A Minibinder Against a Flexivirga Carboxymuconolactone Decarboxylase Family Protein

Our target was a carboxymuconolactone decarboxylase family protein from Flexivirga, or possibly one domain of it. The site was a mostly helical surface with a few loops, mixing aromatic and aliphatic side chains with several arginines.

Target sequence: MTRAGQRVPPGTWRTNGPLAAGFASLAGRVTHTAPPAVFTVLGRGRRTFWGWLGFAATLMPFGSLDRCDGELVILRVALLRGSDYEIAHHERIARRAGLSADQVEQVVGATPESSYFSERQRALIAATDELIADDDLSDGTWTLLHDHLGDRGSVEFLLLAGQYRMLATTLHALRIGPDPTE

Starting 91-residue minibinder: MSLKETAYGPENLRAFRGILDALPPDLRALVESSVARMLDAFEAVADEPDDDAFDNPTMAVLLLGALAFLIYEYSDVGFSGKEVERRARAQ

All structures and binding effects here were computed, and only experiments could confirm them. Each mutant was made from the running best and compared with it, beginning with the starting design.

1. With L39I+F54R, predicted affinity fell sharply. The binder's L39, in helix 3, had only grazed target L19, while its loop residue F54 had rested against target R47. The mutant had no reliable pose. An arginine facing R47 might have been repelled, but the two changes could not be separated.

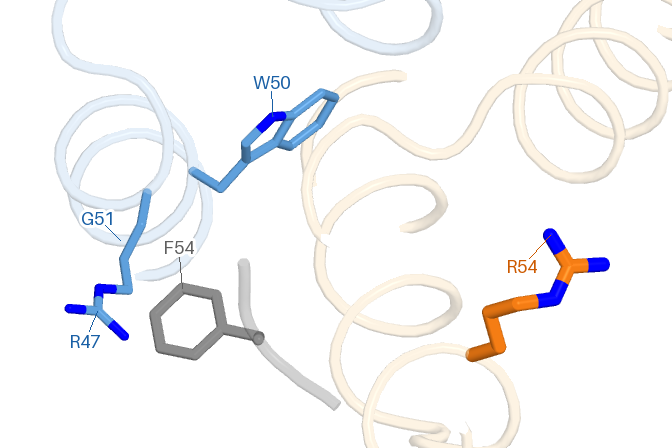
F54R overlaid on the earlier pose near target R47, W50 and G51, with the old side chain gray, the new one orange and target residues blue. Here and below, any dashes link polar atoms that lie close in one sampled model; only those that persist from model to model count as bonds in the text.

2. E73D+S75G left computed binding about level, and the running best stayed. In binder helix 4, E73 had touched target M60 and hydrogen-bonded to H90. The shorter aspartate lost both contacts but remained near the like-charged target E71, and binder position 75 made only glancing contact either way. Binder Y74 gained target I93 while binder D76 lost its salt bridge to R92, so gains and losses may have balanced.

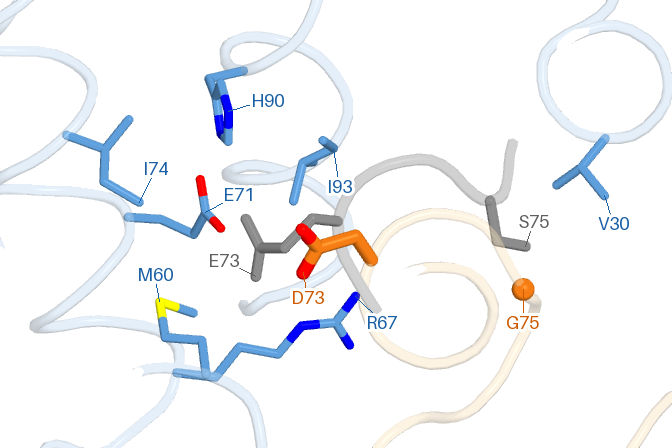
E73D+S75G with target V30, M60, E71, H90 and I93.

3. L70P sent predicted affinity steeply down. From helix 4, the binder's leucine had nestled against target F23, L26 and A27, and no dependable pose emerged without it. Proline probably both disturbed the helix and left that hydrophobic patch poorly filled.

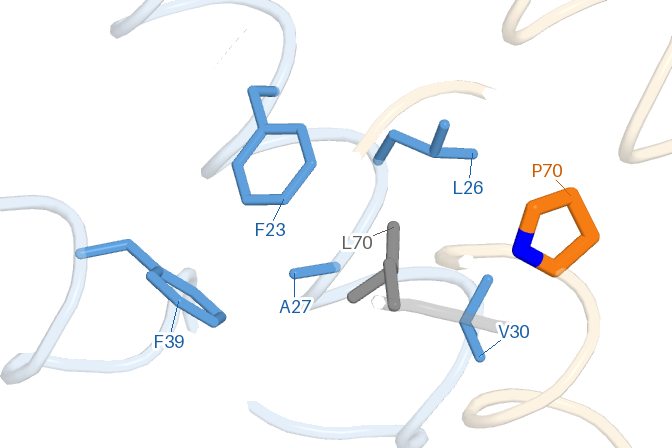
L70P superimposed on the earlier pose beside target F23, L26 and A27.

4. For D76K, computed binding went far down. This binder loop aspartate had formed a salt bridge with target R92 and a backbone hydrogen bond to R96. The mutant could not be placed with confidence, plausibly because lysine brought a positive charge up to two arginines.

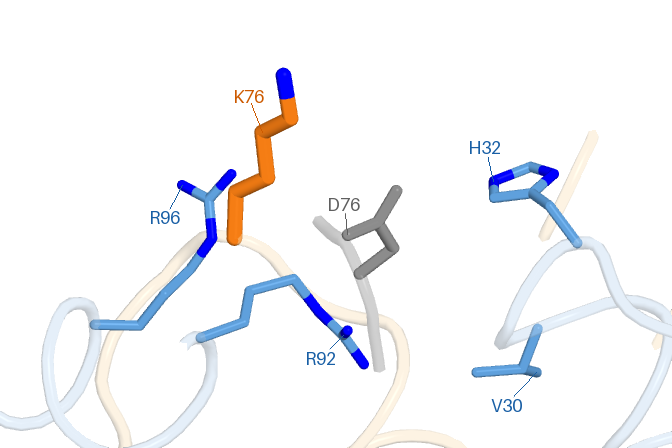
D76K laid onto the earlier pose near target R92 and R96.

5. D51L+L67R produced a large fall in predicted affinity. Binder D51, in a loop, had made a backbone hydrogen bond to target R47, and L67, in helix 4, had leaned on target F23. The mutant's pose was uncertain. Burying a charge beside F23 seemed the likelier problem, although neither change was tested alone.

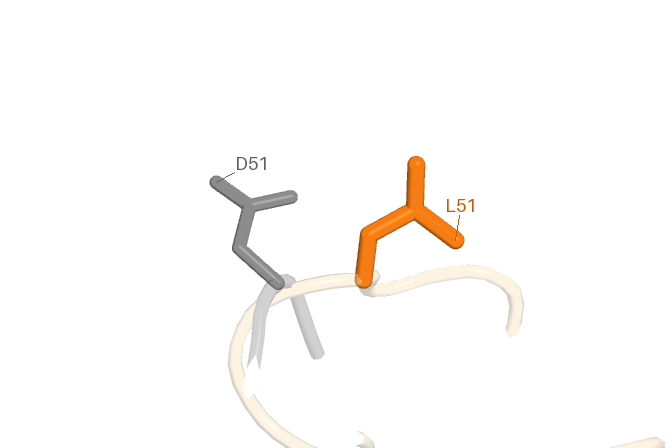
D51L overlaid on the earlier pose, with no target residue close enough to draw.

6. With F54W+A66F, computed binding dropped heavily. Binder F54 had lain against target R47, and the small A66 of helix 4 had fitted among target F23, W50 and L53. No trustworthy pose remained. Phenylalanine may have overfilled that space, though the larger loop residue could also have contributed.

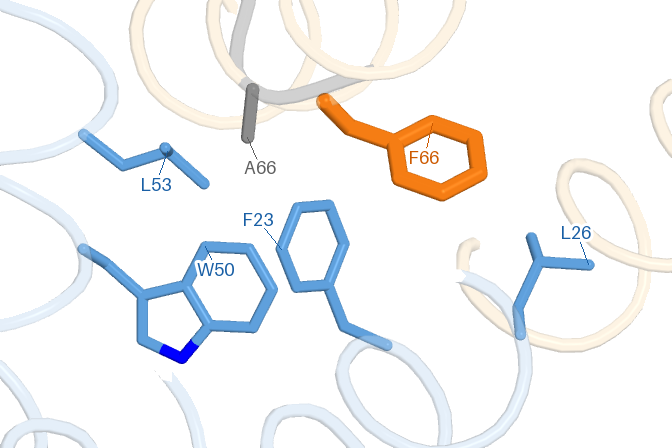
A66F among target F23, L26, W50 and L53.

7. Predicted affinity fell with L30S. In binder helix 3, the leucine had covered target L26 and R29. Serine hydrogen-bonded to R29 instead, as did binder S34, while binder V45 lost touch with target W13. Exposed hydrogen bonds apparently did not repay the loss of leucine's fit.

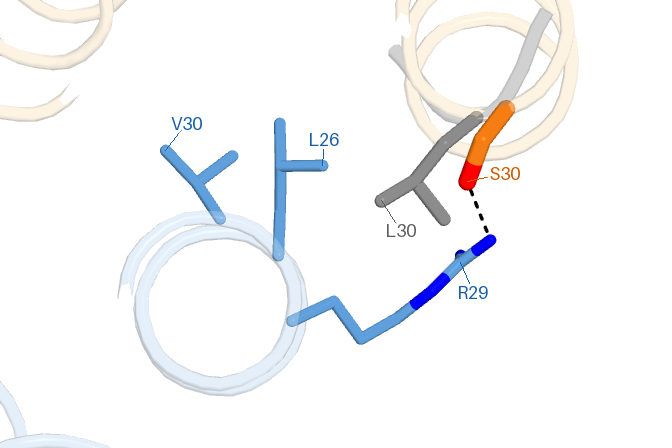
L30S beside target L26, R29 and V30.

8. L70A brought computed binding down a long way. The binder leucine that had met target F23, L26 and A27 became a methyl group, and the pose was no longer reliable. Alanine suits helices, so this result, together with L70P, suggested that the leucine's hydrophobic bulk itself mattered.

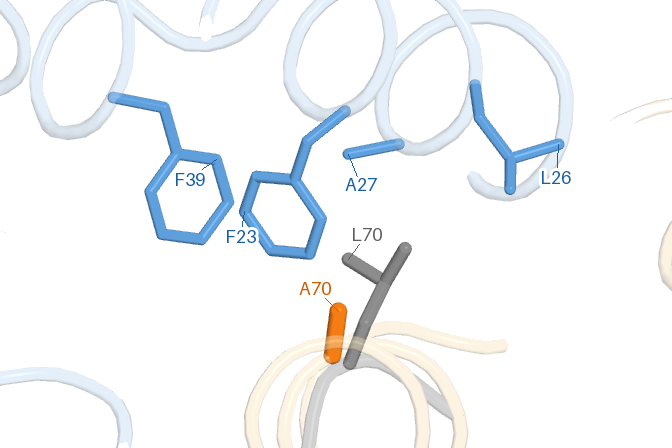
L70A facing target F23, L26, A27 and F39.

9. L62D lowered predicted affinity greatly. The leucine in binder helix 4 had sat against target W50, which aspartate hardly reached. Binder A41 picked up target P18, but binder V45 and F54 lost W13 and R47, respectively. A short, charged side chain was presumably a poor cover for the tryptophan ring.

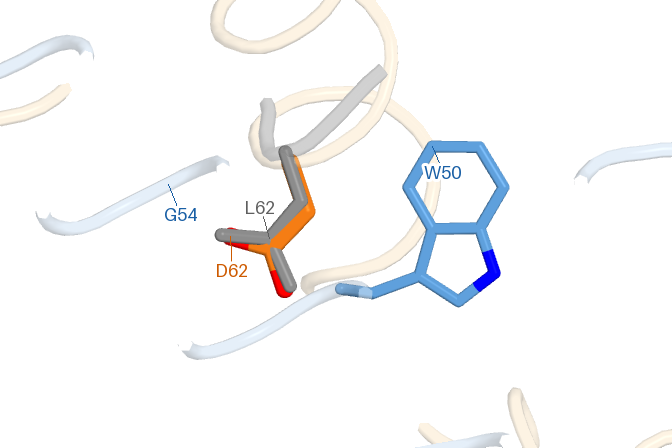
L62D near target W50 and G54.

10. Computed binding went down with L67A. The binder's leucine had pressed on target F23, whereas alanine only brushed it. Binder A66 and V45 also lost target W50 and W13, respectively, although binder I19 gained F62. Consistent with the earlier arginine mutant, this position seemed to need a sizeable nonpolar side chain.

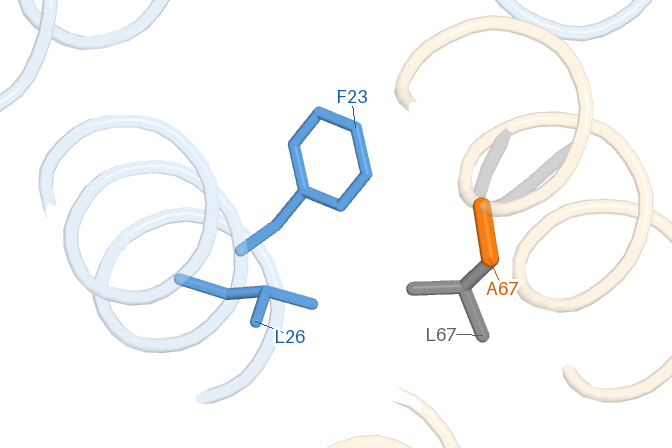
L67A next to target F23 and L26.

11. With V45T, predicted affinity rose, and this mutant became the running best. Valine in binder helix 3 had contacted target W13, while the similarly shaped but more polar threonine only skimmed W13 and P18. Farther off, binder F79 gained a backbone hydrogen bond to target R67, and binder D76 lost its R92 salt bridge. These contacts did not clearly explain the gain.

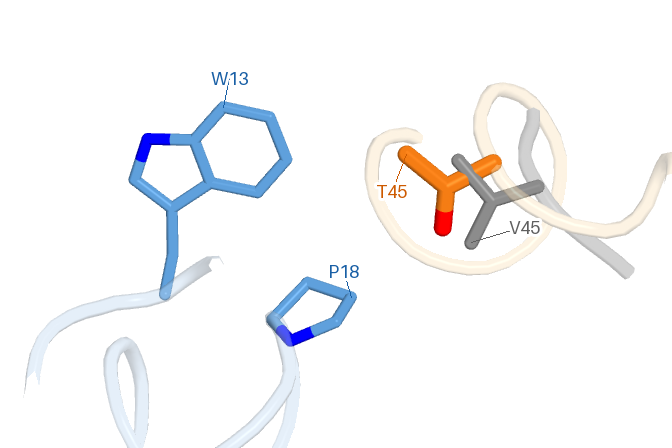
V45T beside target W13 and P18.

12. F42D+G78D raised computed binding, and both changes were carried forward. In binder helix 3, F42 had touched target P18 and L19, and aspartate kept only L19. Binder loop position 78 went from grazing target R67 and R96 to grazing R96 alone. Binder E83 and R87 reached target D66, and E83 hydrogen-bonded to the R67 backbone, while binder F79 and V84 lost their links to R67 and P61. Extra negative charge may have suited this arginine-rich surface, but neither change could be credited alone.

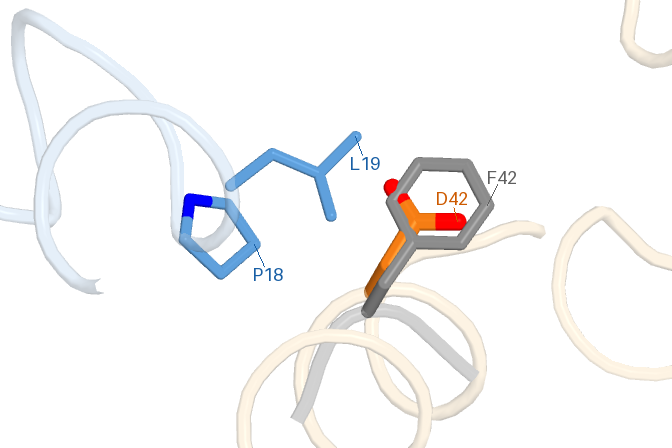
F42D beside target P18 and L19.

13. Predicted affinity plunged with M38K. From binder helix 3, methionine had spanned target L19, G22 and F23, and lysine retained only L19. Binder L3, L30 and S34 lost contacts along the same target helix, despite gains by binder D52 and F54 at R47 and W50. A charged tip in this nonpolar patch probably shifted the binder.

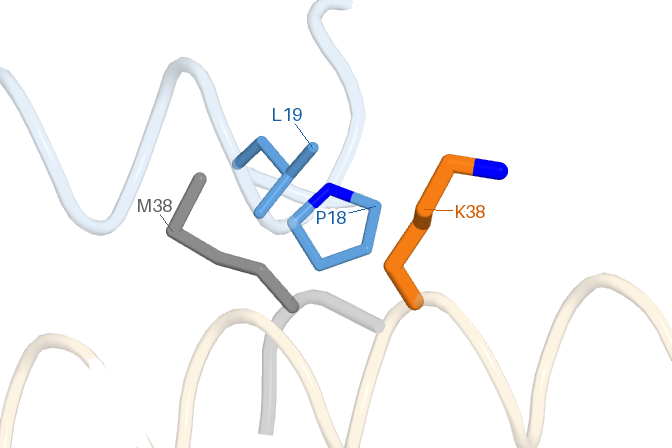
M38K near target P18 and L19, with the old binder laid onto the new pose.

14. L30I+F54Q made computed binding go down markedly. At binder position 30, isoleucine kept target R29 but lost L26, as serine had. At 54, glutamine gave up target R47 and found no steady partner. Binder L70 gained target F39, but binder L3 and D51 lost L19 and R47. Leucine's particular shape may have mattered, and F54's role stayed unresolved because it was never changed alone.

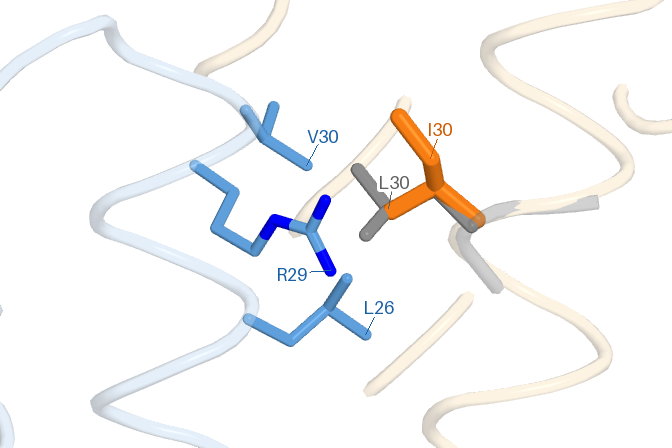
L30I with target L26, R29 and V30.

15. Under A15F+S80D, predicted affinity rose, giving a new running best. Neither binder position had made steady target contact before. F15, in helix 2, now reached target F62, while D80, in a loop, still had no partner. Binder D78 gained a salt bridge to target R67, and binder F79 and K82 met P61 and F62. Binder D51 and D76 lost backbone hydrogen bonds, and binder E73 left target M60. The aromatic pairing was a plausible cause, though it was not isolated.

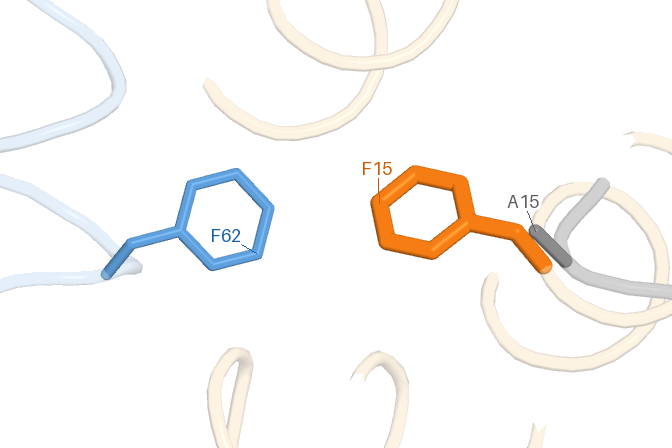
A15F beside target F62.

16. G65L+E73Q left predicted affinity essentially unchanged and was not kept. In binder helix 4, G65 had scarcely met target A57 and F62, whereas leucine contacted both, plus G54. Binder Q73 removed the like-charge pairing with target E71 and traded a backbone hydrogen bond to H89 for a hydrogen bond to H90 and contact with I93. Binder L70 and Y72 gained partners too, but contacts with target P61, R67 and R96 were lost, perhaps cancelling the benefit.

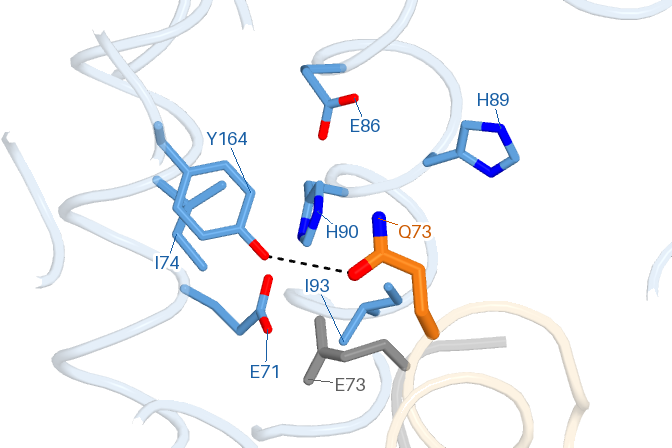
E73Q among target E71, H89, H90 and I93.

The best design overall was mutant 15, carrying A15F+F42D+V45T+G78D+S80D. Its predicted affinity was far above that of the start, and its modelled interface was confident.

Final sequence: MSLKETAYGPENLRFFRGILDALPPDLRALVESSVARMLDADEATADEPDDDAFDNPTMAVLLLGALAFLIYEYSDVDFDGKEVERRARAQ

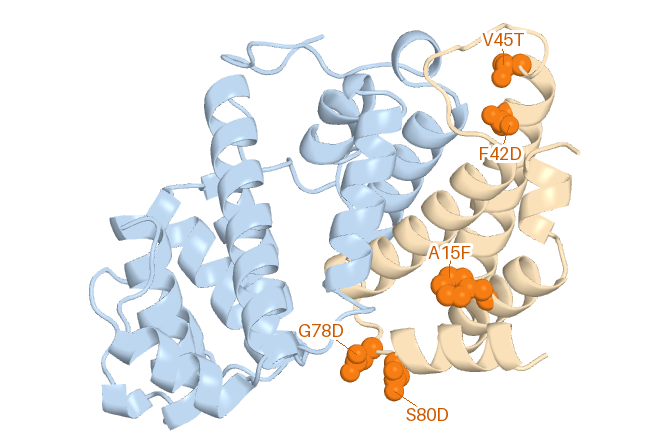
The final complex, with the target pale blue, the binder pale orange and side chains that differ from the start as orange spheres.

So what did this target want? The predictions favored a nonpolar core, with binder L70 and L67 against target F23, L62 on W50, M38 across L19, G22 and F23, and L30 on L26. Keeping binder 66 small and 54 as phenylalanine looked prudent, on evidence from paired changes only. Binder F69 and Y74 also contacted the target but were never varied.

Around that core, the predictions favored acidic binder residues facing target arginines, notably D76, which ended up paired with R96. The acidic D78 near target R67 and the aromatic F15 on target F62 each arrived in a favorable pair of changes. Threonine was preferred to valine at binder 45, and position 73 appeared tolerant. The changes to avoid were shrinking the core leucines, putting charge or proline into the core, and placing a positive side chain at binder 76.